Interviewer: The target is RelE, an addiction module toxin from candidate-phyla bacteria. Its sequence is: MNFDTAHDFERDCKRLAKRYRSLEEDIGELKKVLALFPIGNGKHFATLVETDMVKIVKARLFCRYLKGSSLRVIYAYNEEAEHINFIELYFKGDQEMEDETRIKAYLKI

The starting design is an 85-residue minibinder: NALAEALALFEDIFGDDIEGFIYFMYYNLGDISPEQAEVLLGFAEDGDITFEELAEKMEENEEEFPDFDFDEFSEELFELYFSLQ

This is the structural model for those sequences.
């Protein structure tokens, strides 16, 4: 599994890491889980968009510092390329929903 | 012991990474709360435990897992393991 991050995701991480000291570790643990089961199953994952090539997934990120899952990660999964691209990270208290413009830009629509 | 057998299957995937396995269970099994994930991670932090010892810790602390049927949980673990094959 190959992982990449969008520039906007990296900016989100830098901003949120000031509030959540475990964030880098929490993302690292999520990457290990996604390497084995990239779509996930159950209440922590929702497929937002599905195309022939790519699935856009929203995951509830477990945060050790918060002892909870109030953070959201948006990623794109391409099965043939074995590739995950992280698009957005946000705190549910700051933002109720994902930024659809980032998803549309990734999908070129 | 069904729980110990089910957990031990994941050793061929996770090796000695018990913490990584606990995160994997949390994300992919719907029955583990954030609080219960912290309890499980606490067991791993007490030392280098085996998958069998993790099962023993869970069974010794049933009060932390009041909604768990360990036989049913073990079946879910078996299904999850074989879905990765």
């Amino acid at each position: 599994m190959n992982f990449d991050t969008a520039h906007d995701f990296e900016r989100d991480c830098k901003r949120l890491a000031k509030r959540y000291r475990s964030l880098e570790e929490d993302i690292g643990e999520l990457k290990k889980v996604l390497a084995l089961f990239p779509i996930g199953n159950g209440k922590h994952f929702a497929t937002l968009v599905e195309t022939d090539m790519v699935k856009i997934v929203k995951a509830r990120l477990f945060c050790r510092y918060l002892k909870g899952s109030s953070l959201r990660v948006i990623y794109a999964y391409n099965e043939e390329a074995e590739h995950i691209n992280f698009i957005e990270l946000y705190f549910k208290g700051d933002q109720e929903m994902e930024d659809e413009t980032r998803i549309k830009a990734y999908l070129k629509i | 012991n069904a729980l110990a057998e089910a957990l031990a299957l994941f050793e061929d995937i996770f090796g000695d990474d018990i913490e990584g396995f606990i995160y994997f269970m949390y994300y992919n099994l719907g029955d583990i709360s954030p609080e219960q994930a912290e309890v499980l991670l606490g067991f791993a932090e007490d030392g280098d435990i085996t998958f069998e010892e993790l099962a023993e810790k869970m069974e010794e602390n049933e009060e932390e897992f009041p909604d768990f049927d360990f036989d049913e949980f073990s079946e879910e673990l078996f299904e999850l393991y074989f879905s990765l094959q």

Where does it sit?

Designer: Against a target helix carrying E29, K32, V33 and L36, and neighbouring loops carrying F37, H44, F62 and R64. All structures and binding effects here are computed, not measured, and may be mistaken.

Interviewer: Take F24G/Y27A/L84A. Binder F24 rests on target V33 and L36, and L84 grazes L36. Binder Y27 meets target L30, V33 and F45 and hydrogen-bonds to F62's backbone.

Designer: Predicted binding is greatly reduced, and the start remains the incumbent, our best design so far. No reliable complex emerges, plausibly because removing two rings hollows out the interface.

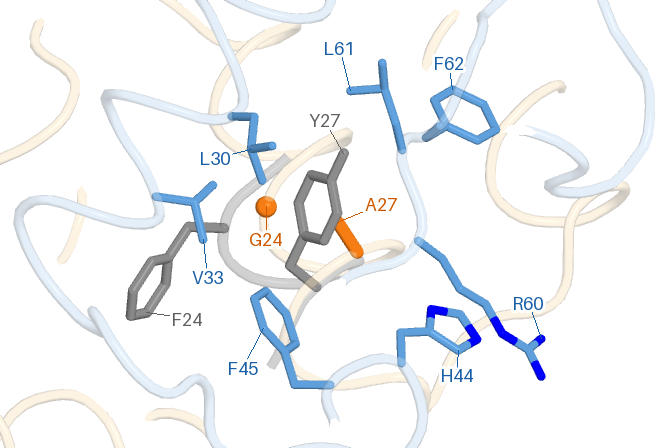
Y27A/F24G near target V33, F45 and F62, with old side chains gray, new ones orange and target residues blue. Here and below, any dashes link polar atoms that lie close in one sampled model; some don't hold up in repeat predictions, and the text doesn't count them.

Interviewer: What about Y23F/N28G, in helix 2? Y23 lies against target E29 and F62, and N28 against F37.

Designer: Predicted binding is reduced. F23 adds target R64 and G28's backbone bonds to N41, but binder E38 and E45 lose their salt bridges to R64, which may outweigh those gains.

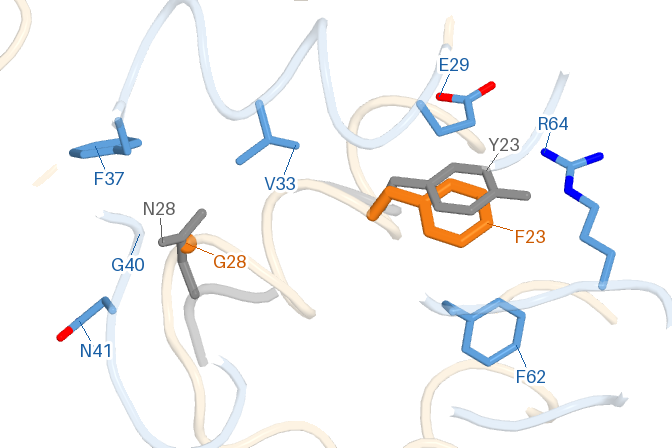
Y23F/N28G beside target E29, F37, N41 and F62.

Interviewer: F24V/Y27R/E45H changes both rings on target V33, plus a salt bridge to R64. What happens?

Designer: Modelled binding is sharply reduced, with no dependable placement. Arginine's charge probably suits that nonpolar patch poorly, though the replacements cannot be separated.

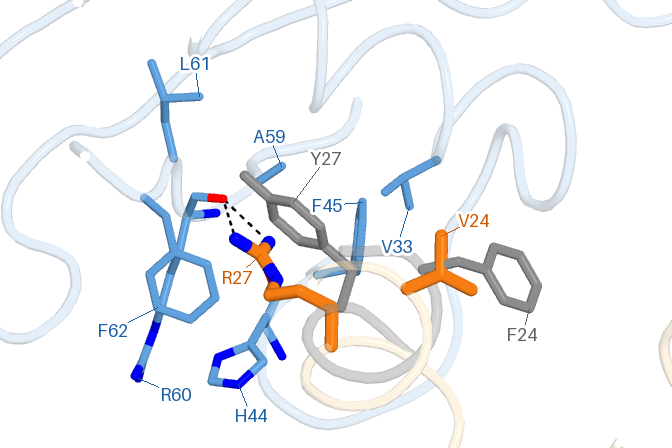
Y27R/F24V near target V33, F45 and F62.

Interviewer: And D16G/D17N, in a loop? D16 has no lasting partner, while D17 pairs with target K32.

Designer: Predicted binding is greatly reduced. The salt bridge disappears, and binder I13 leaves target L36. Lost charge or a looser loop could be responsible.

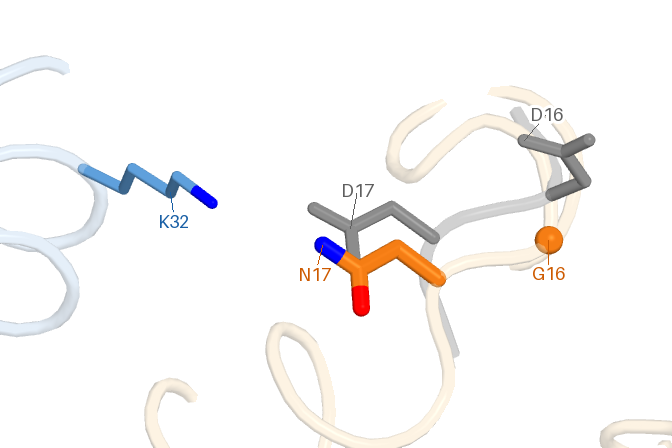
D17N/D16G with target K32.

Interviewer: How does F24L/Y27L/N28L fare? The rings cover target V33 and its neighbours, and N28 touches F37.

Designer: Computed binding is much reduced, and the binder's position is uncertain. Leucine is nonpolar but lacks Y27's reach and hydroxyl, which may matter.

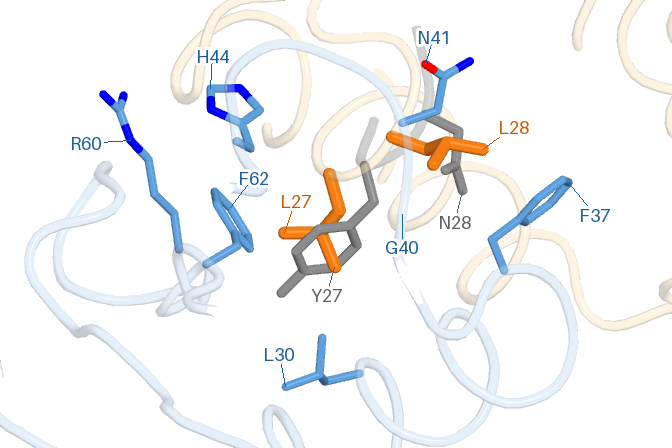
Y27L/N28L near target L30, F37 and F62.

Interviewer: Consider G20S/G30D. G20 only brushes target E29 and K32, and the loop's G30 brushes K43.

Designer: Predicted binding is improved, making this the incumbent. S20 hydrogen-bonds to target E29 and K32, while D30 touches G42 and hydrogen-bonds with K43. Both seem to turn near misses into useful polar contacts.

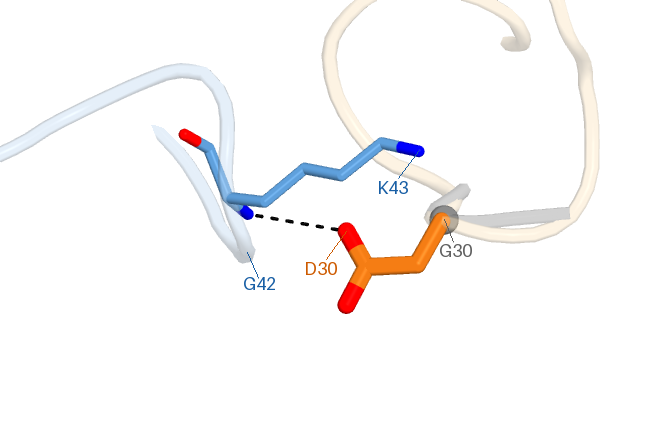
G30D beside target G42 and K43.

Interviewer: What of N28E/A37Y/L41V? N28 touches target F37 and now bonds with N41. In helix 3, A37 meets target F62 and L41 meets R64.

Designer: Predicted binding is heavily reduced. E28 and Y37 keep those partners, but V41 hardly reaches target R64, and binder E38 loses it too. Weaker support around that arginine may explain the drop.

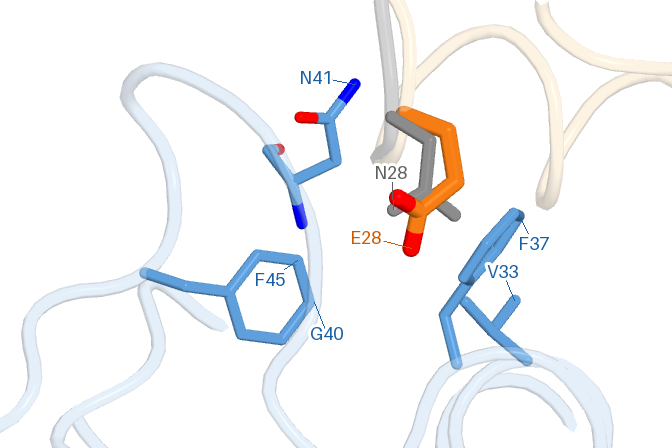
N28E among target V33, F37, G40 and N41.

Interviewer: And E19F/F24Y/L41P? E19 pairs with target R64 but sits near like-charged E29. F24 covers target V33, L36 and F37, and L41 touches R64.

Designer: Modelled binding is greatly reduced, leaving no trustworthy contacts to read. Proline may disrupt helix 3, and tyrosine's hydroxyl may fit the nonpolar patch badly.

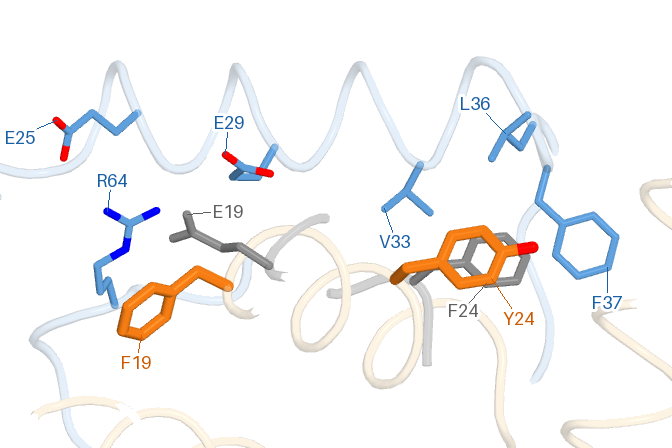
F24Y/E19F near target E29, V33, F37 and R64.

Interviewer: F24Y/Y27V/L41V alters the rings over target V33 and the leucine against R64. The result?

Designer: A large reduction in predicted binding, without a credible complex. Every design replacing Y27 has behaved this way, suggesting it is an anchor, although it never changed alone.

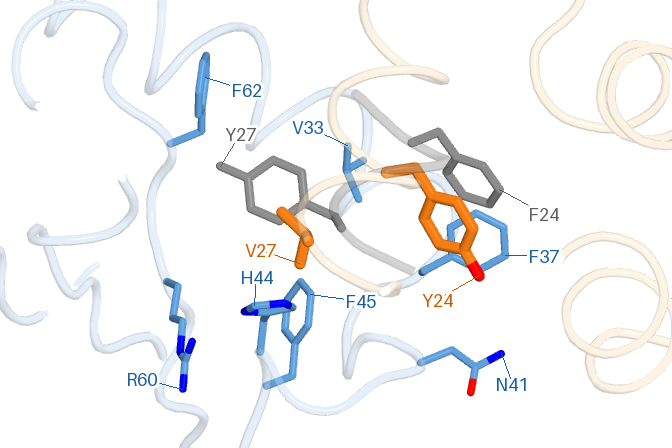
Y27V/F24Y near target V33, F45 and F62.

Interviewer: How about S20H/N28L/L41F? S20 bonds to target E29 and K32, N28 meets F37 and N41, and L41 meets R64.

Designer: Predicted binding is reduced. L28 and F41 add packing, but L28 lacks the bonds to target N41. H20 merely touches target K32, and binder D17 loses its salt bridge there. Packing apparently fails to repay the polar losses.

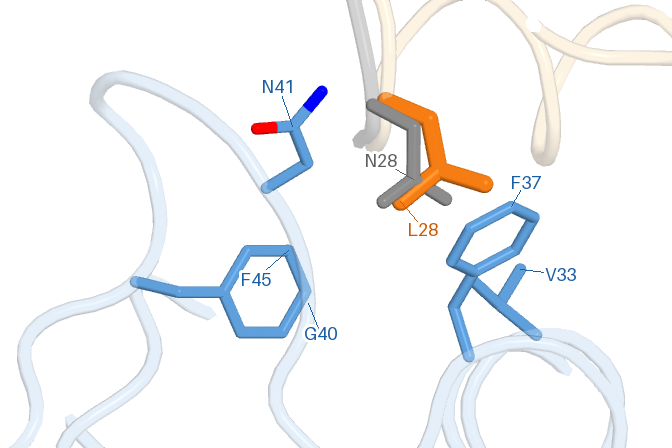
N28L among target V33, F37, G40 and N41.

Interviewer: Take Y26F/P34A/E45D. Y26 lies on target H44 and F62, P34 touches G68, and E45 pairs with R64.

Designer: Predicted binding is essentially unchanged, so the incumbent stays. F26 and D45 preserve those contacts, while A34 meets target F62. Y26's hydroxyl looks dispensable.

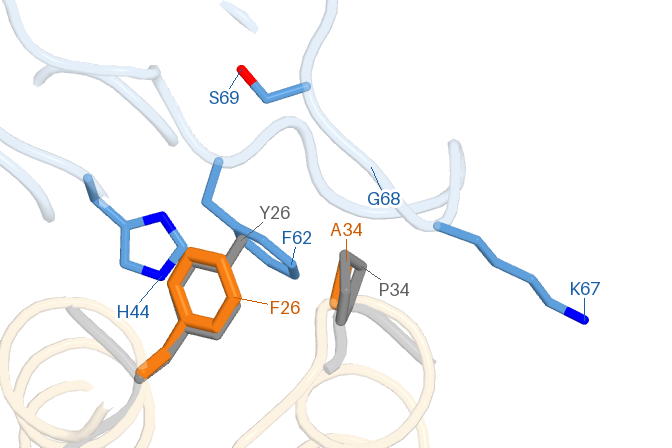
Y26F/P34A beside target H44, F62 and G68.

Interviewer: And E38Y/E45W/L84I? Both glutamates pair with target R64, E38 also touches F62 and K67, and L84 rests on F37.

Designer: Computed binding is reduced. Y38 retains only target K67, W45 leans on R64, and I84 keeps F37. Neutral rings probably cannot substitute for the two salt bridges.

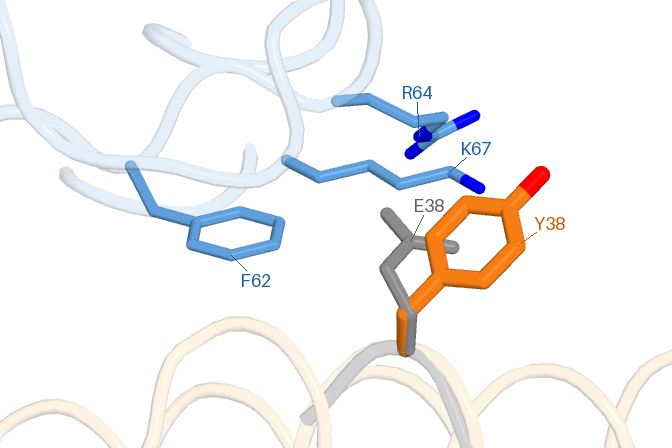
E38Y near target F62, R64 and K67.

Interviewer: What does N1S/E19Q/E45D do? N1 has no regular contact. E19 and E45 pair with target R64, with E19 also close to the acidic E29.

Designer: Predicted binding is improved, and this becomes the incumbent. Q19 hydrogen-bonds to target E25, E29 and R64, D45 keeps the salt bridge, and S1 stays free. Exchanging charge repulsion for hydrogen bonds is the likeliest reason, though Q19 is not tested alone.

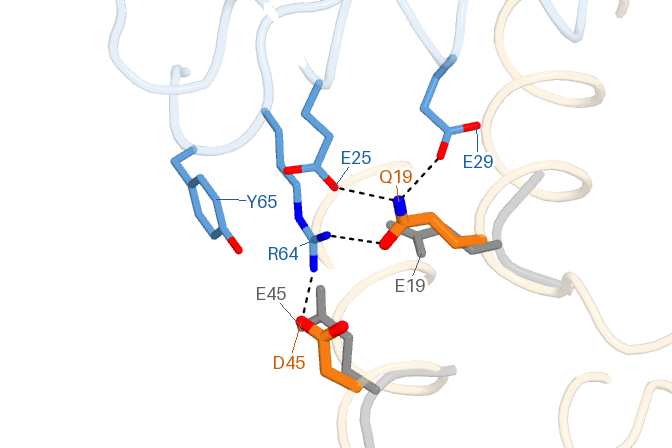
E19Q/E45D with target E25, E29 and R64.

Interviewer: What about P34A/E35D/E79K? P34 touches target G68, E35 skims K67, and E79 has no stable partner.

Designer: Modelled binding is about the same, and the replacements are not kept. A34 meets target K67, while the others stay marginal or free. These positions seem peripheral.

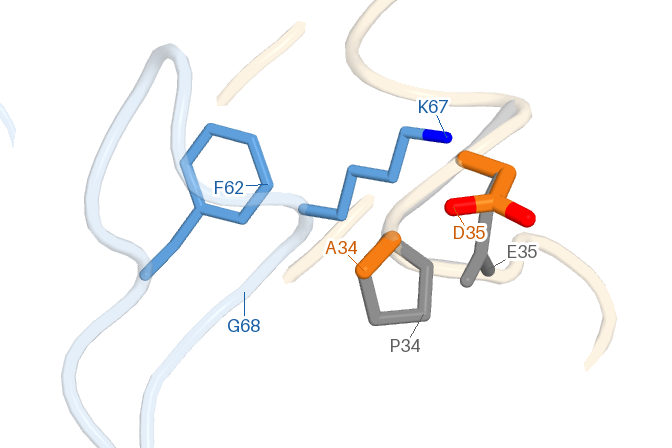
P34A/E35D near target F62, K67 and G68.

Interviewer: And F24L/D30S? F24 covers target V33 and L36, and D30 hydrogen-bonds with K43.

Designer: This leaves predicted binding effectively unchanged, and the incumbent stands. L24 contacts target V33 and F37, while S30 scarcely reaches K43. Leucine appears adequate here, and the K43 bonds may be optional.

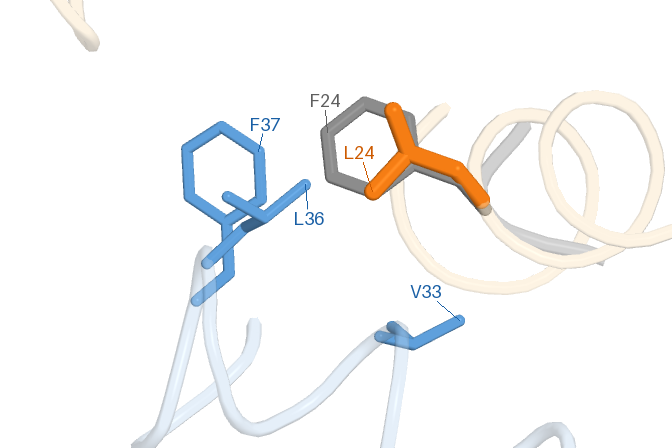
F24L against target V33, L36 and F37.

Interviewer: Consider D17E/Y26Q. D17 pairs with target K32, while Y26 lies on H44 and F62 and bonds through its backbone to H44.

Designer: Predicted binding is strongly reduced. E17 loses target K32, Q26 loses H44, and binder Q19's hydrogen bonds vanish. The loop may need aspartate's exact length, or position 26 a ring, or both.

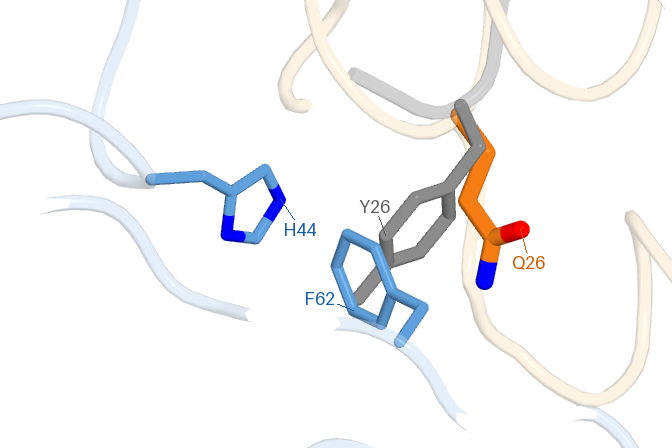
Y26Q beside target H44 and F62.

Interviewer: How does F14M/F24W/L84W fare? F14 and F24 contact target L36, F24 also meets V33, and L84 grazes L36.

Designer: Computed binding is greatly reduced. M14 keeps target L36, both tryptophans reach F37, and binder D30 loses a backbone bond to K43. The contacts don't explain so large a drop.

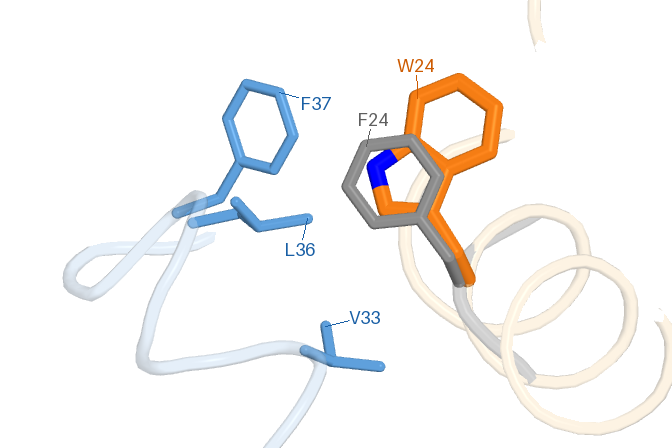
F24W against target V33, L36 and F37.

Interviewer: And Y26W/D45E? Y26 sits on target H44 and F62, and D45 pairs with R64.

Designer: Predicted binding is practically unchanged, so neither is kept. Those contacts all persist, suggesting that position 26 accepts different rings and position 45 either acid.

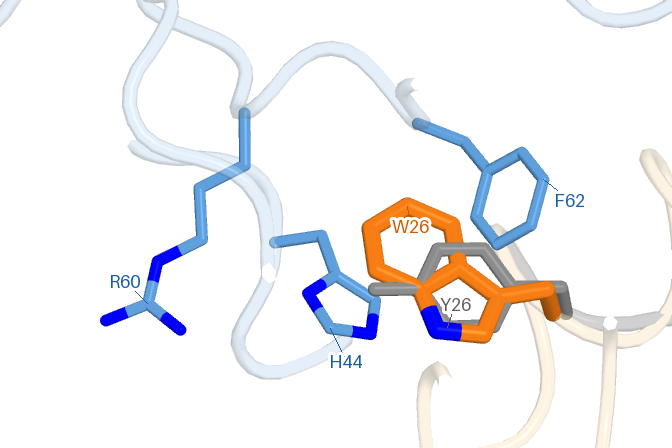
Y26W near target H44, R60 and F62.

Interviewer: Which design is best overall?

Designer: The one carrying N1S/E19Q/G20S/G30D/E45D, with a confidently modelled interface and predicted binding greatly improved over the start: SALAEALALFEDIFGDDIQSFIYFMYYNLDDISPEQAEVLLGFADDGDITFEELAEKMEENEEEFPDFDFDEFSEELFELYFSLQ

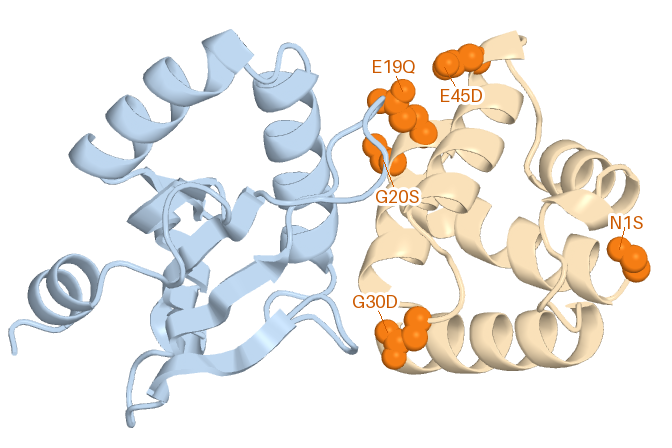
The final complex, with the target pale blue, the binder pale orange and side chains that differ from the start as orange spheres.

Interviewer: What does this target want from a binder?

Designer: Replacements came in groups, so individual roles are inferred. The predictions favor a nonpolar centre on binder helix 2: tyrosine at 27 reaching target L30, V33, F45 and F62, an aromatic ring at 26 against H44, and phenylalanine or leucine at 24 over V33.

Around it, they favor neutral hydrogen-bonding side chains, binder Q19 and S20, beside target E29, and aspartate at 17 facing K32. Target R64 appears best served by binder E38, L41 and either acid at 45. Binder positions 30, 34, 35 and 79 look more forgiving.

They argue against replacing binder Y27, putting a very small or larger side chain at 24, introducing proline within helix 3, or trading the polar contacts at target K32 and R64 for bulk.